The target is a cupin type-2 domain-containing protein from Clonostachys.

Target sequence: MAAPVSVPDVIASITSHWSPHLVATTNDHDVKVVKIDGAFIWHAHQNTDELFYLISGKLTMEMEEGAALGGARAETRKILMKPGDMFNVPKGVRHRPVAEDAVIMVIEKEDTVNTGDQVDSERTRVDKDAR

Starting minibinder: DEEKEELRRLVSMLSDDMLKEFAAKMAGQSNYADIPKSVEIEFTLTIGGKKLEVLVEPKKDENGEDYFKFDFKRRNPDKPSPDNYDLIETREIR

A model of the two together, with the target as the first chain:
Amino acid sequence: MAAPVSVPDVIASITSHWSPHLVATTNDHDVKVVKIDGAFIWHAHQNTDELFYLISGKLTMEMEEGAALGGARAETRKILMKPGDMFNVPKGVRHRPVAEDAVIMVIEKEDTVNTGDQVDSERTRVDKDAR
Amino acid sequence: DEEKEELRRLVSMLSDDMLKEFAAKMAGQSNYADIPKSVEIEFTLTIGGKKLEVLVEPKKDENGEDYFKFDFKRRNPDKPSPDNYDLIETREIR
Repeated sequence: MAAPVSVPDVIASITSHWSPHLVATTNDHDVKVVKIDGAFIWHAHQNTDELFYLISGKLTMEMEEGAALGGARAETRKILMKPGDMFNVPKGVRHRPVAEDAVIMVIEKEDTVNTGDQVDSERTRVDKDAR
Repeated sequence: DEEKEELRRLVSMLSDDMLKEFAAKMAGQSNYADIPKSVEIEFTLTIGGKKLEVLVEPKKDENGEDYFKFDFKRRNPDKPSPDNYDLIETREIR
């Protein structure tokens, strides 16, 4: 019989930013908690959406997407999130989270690497199993 | 200044319907009415060869009814953060 995982206790245990902590799995998806501050690198995940939930702090999701209408063009969208907001980044979309002392929950396919399509990035981190 | 007035004229060429469509697309929604009333969106807009930053903020009027405020801003590198922009125009759209 499985016991519940206390997300607040996991958060309290986190000592490093950008260190994903695995708190649950469901079907072929992982649920992770991460403390983040500052800007991450631009990256994309070709095989999974990345669902963000902002637990605390401030998060801006910068996205490389655009639109054109009537001779005008919109580019480089920024989604300004508040705690309690949930936002899905579709597979294949280049993005970077930019945070001010934030804690996020991320839901994505198992075996997803945090740096995605960025080969040999110094920002790559191994998930910590906090289940 | 003259550039500011030119930018205002360019912004005036954007109908409310065009702005609704930009906001919906940049929020990842099919329709303006579907944009969450708790989410702020910012994007770069190019019109007439000029670039503007557009901030879309959810607001409530005096009767508690939702609308979005569109601030059209020009970057001003000579000003210190957080005021490193000039406000060109504001538009409020239900």

Every structure and binding outcome here is a prediction drawn from a modeled interface, not a measurement.

## Trial 1: Helix 2 and the tail

What does F22L+R94N do? The pair is predicted to be neutral. In the binder's second helix, Phe22 lies against the target's Ala67, Leu69, Ala72 and Ala74. Leucine reaches only Leu69, yet the smaller hydrophobic side chain seems sufficient. Binder position 94 makes no lasting contact either way.

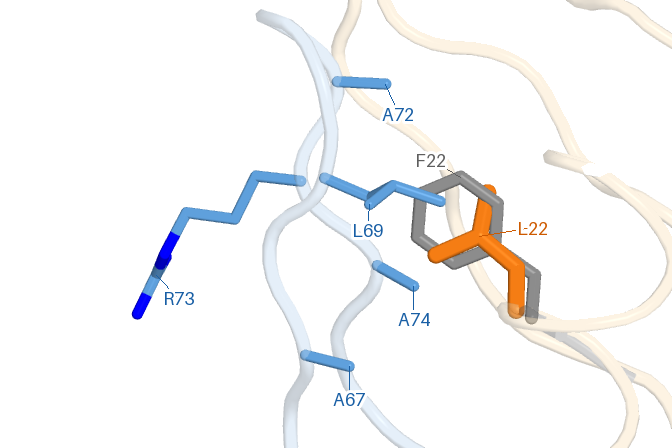
F22L beside target Ala67, Leu69, Ala72 and Ala74, with the old side chain gray, the new one orange and target residues blue. Each close-up shows one of several predicted models, with close polar atoms joined by dashes; only those that persist from model to model count as bonds in the text.

## Trial 2: Lysine to asparagine

Does K25N matter? Predicted affinity holds steady. Asparagine touches the target's Ala67 just as lysine does, suggesting that this helix position needs neither length nor charge.

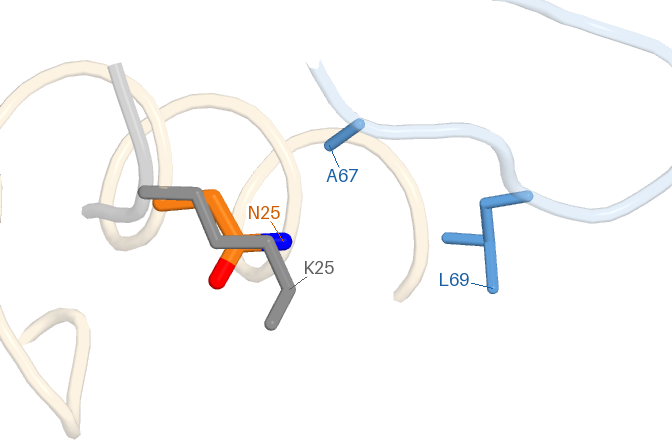
K25N with target Ala67 and Leu69.

## Trial 3: A charge in the loop

How does V39K fare? It performs about the same in silico. The binder's Val39 has no stable partner, whereas lysine forms a salt bridge with target Asp85. However, binder Ser38 and Glu40 lose hydrogen bonds while Thr44 gains some, so the changes may cancel.

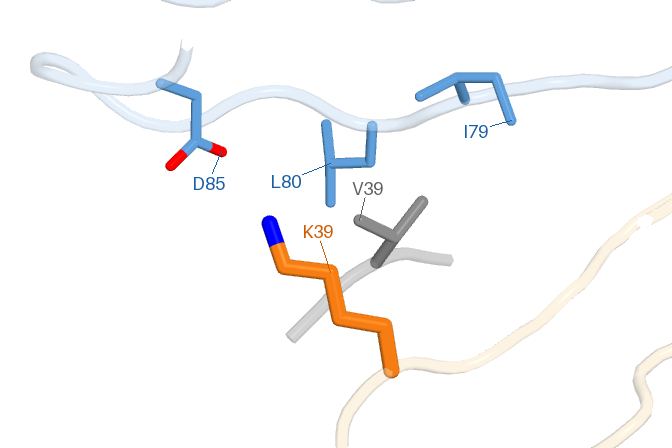
V39K with target Ile79, Leu80 and Asp85.

## Trial 4: Glycine to proline

What about G28P? Predicted affinity is essentially unchanged. Glycine in this binder loop grazes the target's Arg77, and the more rigid proline merely brushes Ile79 instead.

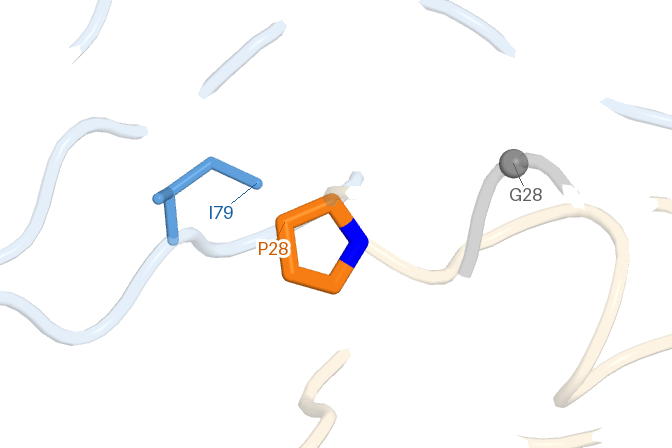
G28P near target Ile79, with the old binder laid onto the new pose.

## Trial 5: Helix and strand together

What happens with M26Q+E40D? It underperforms in silico, and the binder cannot be placed reliably. Originally, binder Met26 nestles against target Gly66, Ala74, Glu75 and Arg77, while Glu40, in strand 1, pairs its backbone with target Leu80. Polar glutamine may suit that nook poorly, and aspartate is a weak strand former, but neither edit is isolated.

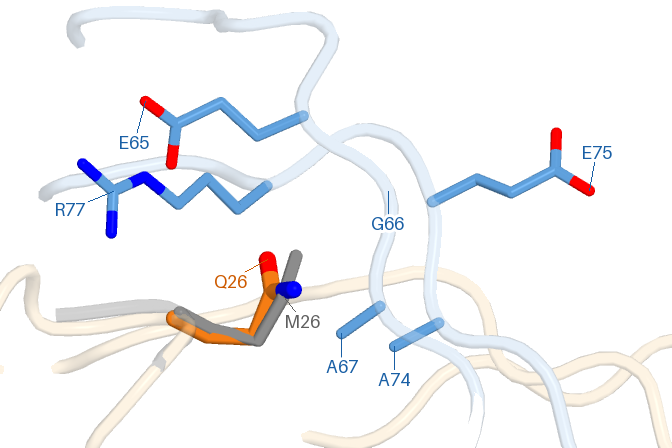
M26Q with target Gly66, Ala74, Glu75 and Arg77.

## Trial 6: Aspartate in helix 2

How does the interface respond to F22D? Predicted affinity falls sharply, leaving no trustworthy model of the complex. Since leucine is tolerated here, the likely problem is placing a charge against the target's nonpolar Leu69 and neighboring alanines.

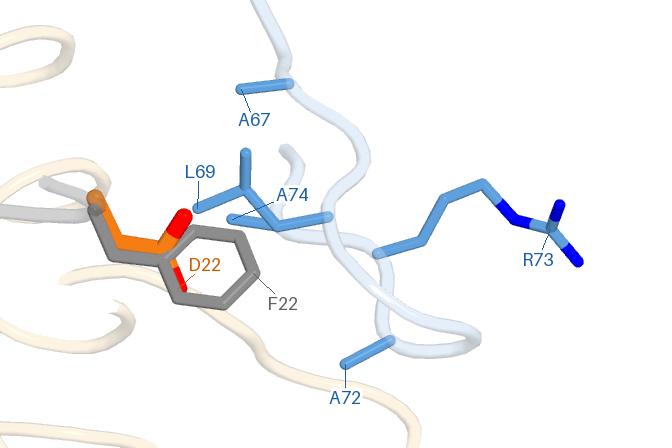
F22D laid onto the earlier design's pose, with target Ala67, Leu69, Ala72 and Ala74.

## Trial 7: Glutamine and tyrosine

Does M18Q+R75Y shift anything? The combination is predicted to be neutral. The binder's Met18, in helix 2, rests on target Leu69 and Gly70, while glutamine only skims Leu69. In binder strand 3, tyrosine removes a positive charge near target Lys78. Lost packing and relieved repulsion could offset each other, or both could be minor.

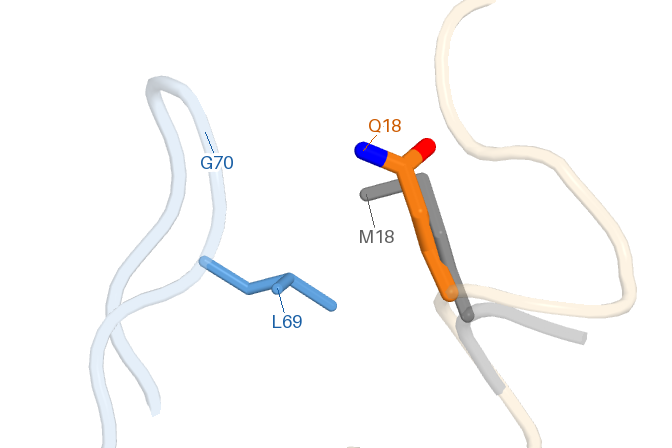
M18Q with target Leu69 and Gly70.

## Trial 8: Serine to arginine

What does S38R bring? It outperforms the starting design by a wide margin in silico and becomes the working design. This binder loop position keeps its backbone hydrogen bond to target Lys82 and adds a salt bridge with Asp85. Arginine's long, positive side chain probably supplies the gain by reaching an acid that serine leaves unpaired.

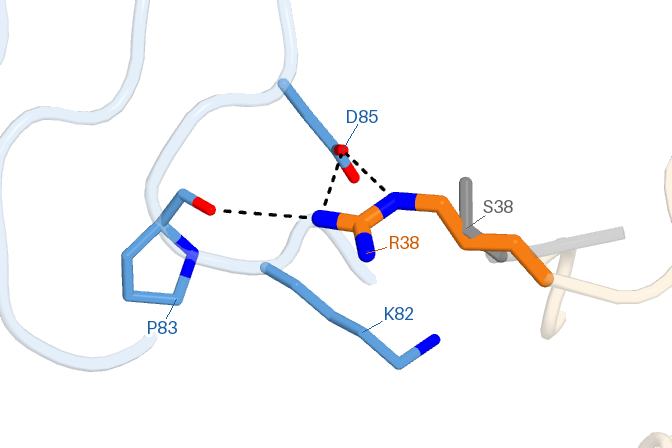
S38R with target Lys82, Pro83 and Asp85.

## Trial 9: Alanine in strand 1

And E42A? It is predicted to be beneficial and joins the working design. Alanine, like glutamate, pairs its backbone with the target's Lys78 and lies against that residue. The contacts do not explain the gain.

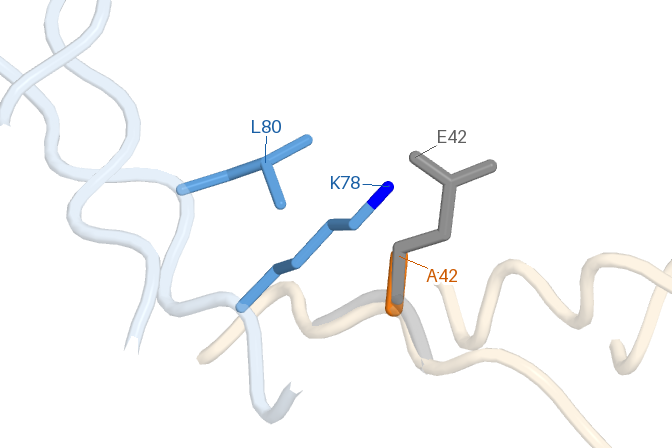
E42A with target Lys78 and Leu80.

## Trial 10: Swapping isomers

Does I47L make a difference? Predicted affinity stays level. Both hydrophobic side chains cover the target's Ala72 from binder strand 1, so the branching pattern seems unimportant.

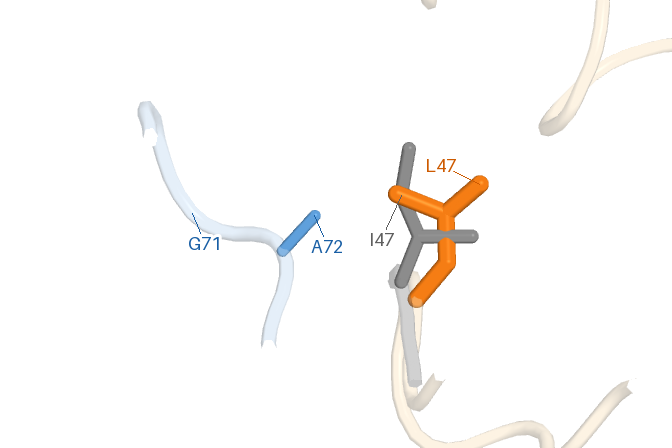
I47L with target Gly71 and Ala72.

## Trial 11: Positions 25 and 40

How does K25Q+E40Y do? It underperforms badly in silico. Binder Gln25 preserves the contact with target Ala67. Binder Tyr40 still touches target Leu80, but loses the backbone pairing with it and the salt bridge that Glu40 makes with target Lys82 in the working design. Disrupted strand pairing is a plausible cause, though the edits are not separated.

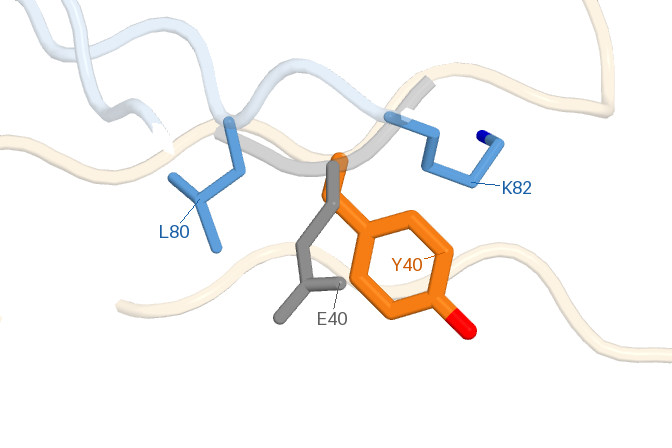
E40Y with target Leu80 and Lys82.

## Trial 12: A ring in strand 1

What follows from L45F? Predicted affinity drops steeply. The binder's Leu45 only grazes target Ala72, Arg73 and Ala74, whereas phenylalanine presses against them. The added contact does not account for the loss, although the ring may crowd the paired strands.

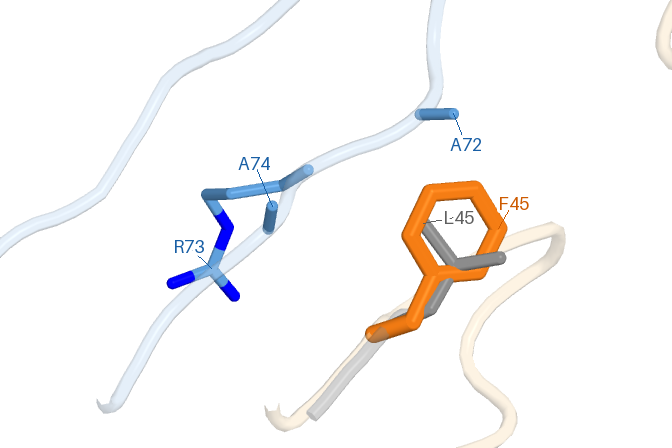
L45F with target Ala72, Arg73 and Ala74.

## Trial 13: Tryptophan and aspartate

What is the effect of M26W+T46D? The pair is predicted to be strongly deleterious. Binder Trp26 extends methionine's footprint to target Glu65 and Glu75, while the helix contacts around target Leu69 rearrange. Binder Asp46 retains the backbone bond to target Arg73 but puts a negative charge near Glu75. Bulk, repulsion or both could be responsible.

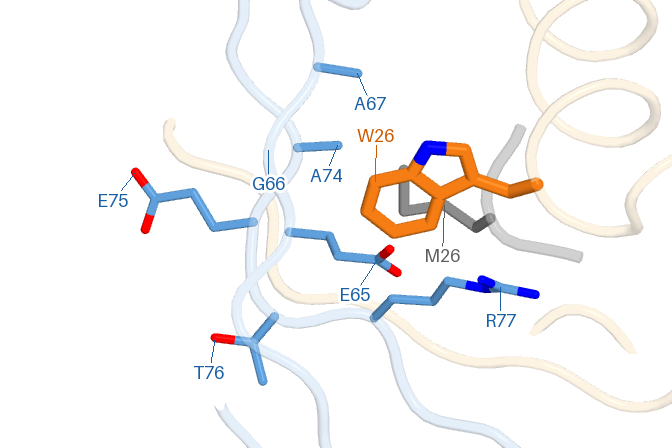
M26W with target Glu65, Gly66, Ala67, Ala74, Glu75 and Arg77.

## Trial 14: Arginine to asparagine

Where does R38N lead? Predicted affinity falls a long way. Asparagine keeps the backbone bond to target Lys82 but gives up the packing against it and the salt bridge with Asp85. Like serine, it is probably too short and lacks the charge.

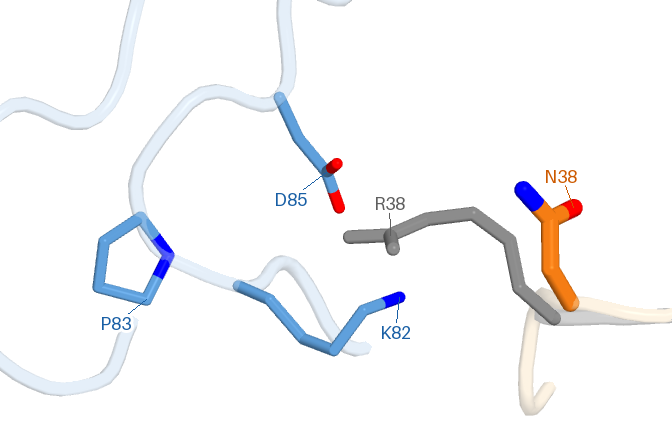
R38N with target Lys82, Pro83 and Asp85.

## Trial 15: The loop and strand 2

What comes of V39P+K51R? It outperforms the working design in silico, and both edits carry forward. Neither original residue has a lasting target contact. Now binder Pro39 sits against target Ile79 and Asp85, and Arg51, in strand 2, forms a salt bridge with target Glu75. Binder Thr44 also gains hydrogen bonds to target Thr76, though Arg38 loses its backbone bond to Lys82. Either edit could drive the gain.

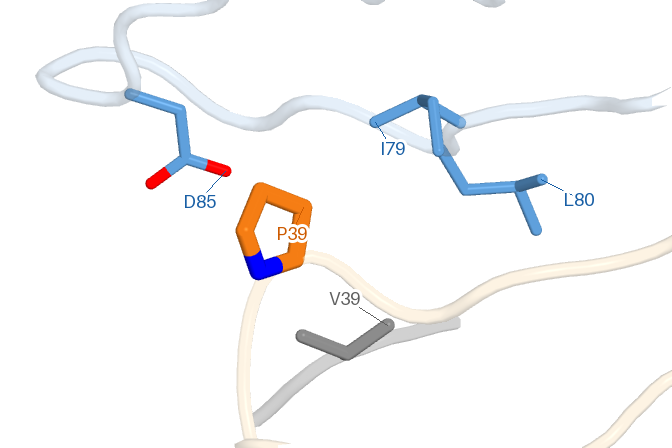
V39P with target Ile79, Leu80 and Asp85.

## Trial 16: Larger side chains in strand 1

How does A42W+T44H compare? It underperforms heavily in silico. Binder Trp42 keeps alanine's contacts with target Lys78. Binder His44 touches more of the target strand but loses threonine's hydrogen bonds to Thr76. Those lost bonds or the combined bulk may be the cause.

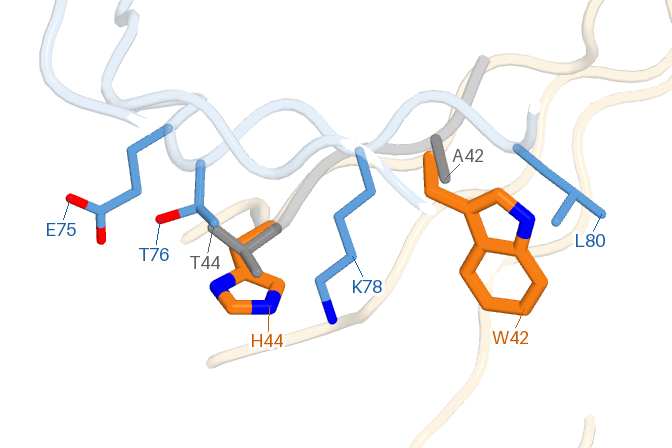
A42W+T44H with target Glu75, Thr76, Lys78 and Leu80.

## Trial 17: Arginine to valine

What does R38V change? It is predicted to be severely deleterious. Valine holds on to neither target Lys82 nor Asp85, and the binder's neighboring Pro39 loses its contacts too. Arginine appears to anchor this loop, despite the like charge of Lys82 nearby.

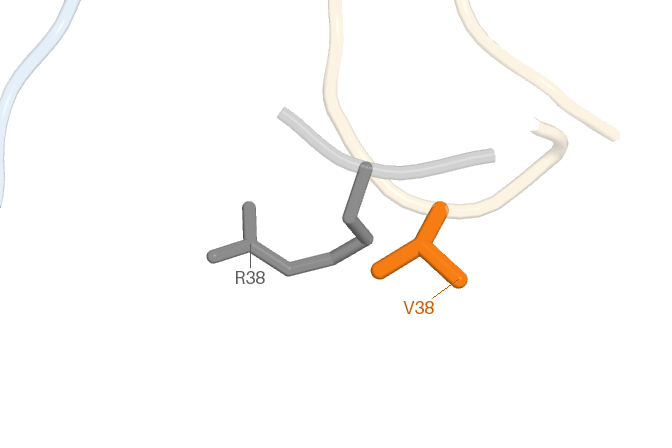
R38V, with the old binder laid onto the new pose and no target residue near enough to draw.

## Trial 18: Leucine to valine

Does L14V register? It is predicted to be neutral. Either residue in this binder loop only brushes target Ala72. The salt bridge from binder Arg51 to target Glu75 disappears, perhaps offset by a new hydrogen bond from binder Thr46 to Glu75.

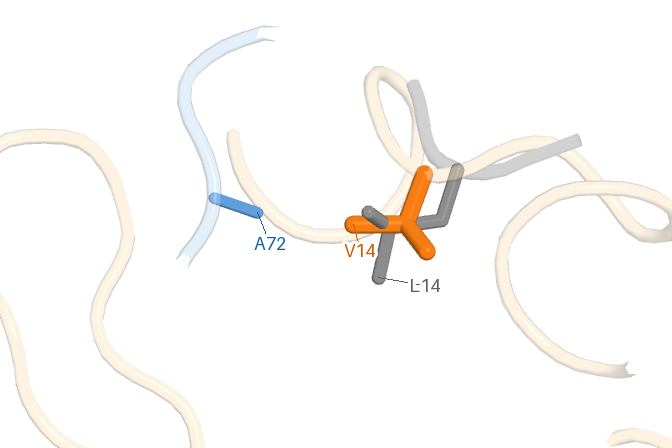
L14V with target Ala72.

## Trial 19: Glutamate to serine

What happens with E40S? Predicted affinity hardly moves. Binder Glu40 no longer bridges to target Lys82 in the working design, and serine preserves its backbone bond to Leu80. That pairing seems to matter more than the charge.

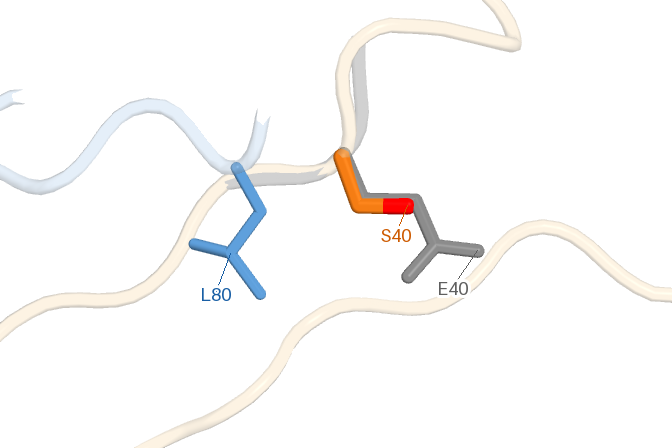
E40S with target Leu80.

## What this target wants

The best design carries S38R+V39P+E42A+K51R and far outperforms the starting design in silico.

Final sequence: DEEKEELRRLVSMLSDDMLKEFAAKMAGQSNYADIPKRPEIAFTLTIGGKRLEVLVEPKKDENGEDYFKFDFKRRNPDKPSPDNYDLIETREIR

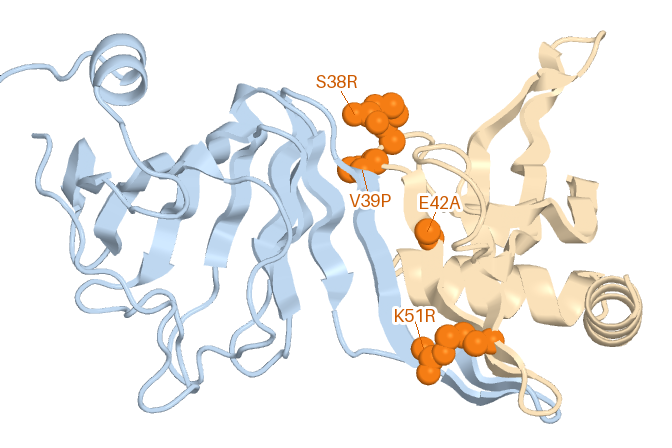
The final complex, with the target pale blue, the binder pale orange and the changed side chains as orange spheres.

The predictions favor a binder strand that pairs with the target's backbone from Arg73 to Leu80, through binder positions 40, 42, 44 and 46. Glutamate or serine serves at 40, alanine is preferred to glutamate at 42, and the best design retains threonine at 44 and 46.

The clearest side-chain preference is binder Arg38, reaching target Asp85. Serine, asparagine and valine all fall well short, and lysine reaching the same acid from position 39 brings no predicted gain. Binder Pro39 and Arg51 are favored as a pair, the first resting on target Ile79 and the second bridging to Glu75.

The target's nonpolar patch around Leu69 and Ala74 calls for hydrophobic binder residues: phenylalanine or leucine at 22, and isoleucine or leucine at 47. Methionine is the safest choice at 26, although its replacements appear only alongside other edits.

The predictions argue against aspartate at binder position 22 and phenylalanine at 45. Less certainly, because the evidence comes from paired edits, they also discourage bulky rings at 26, 40, 42 and 44, and an acid at 46 near the target's Glu75.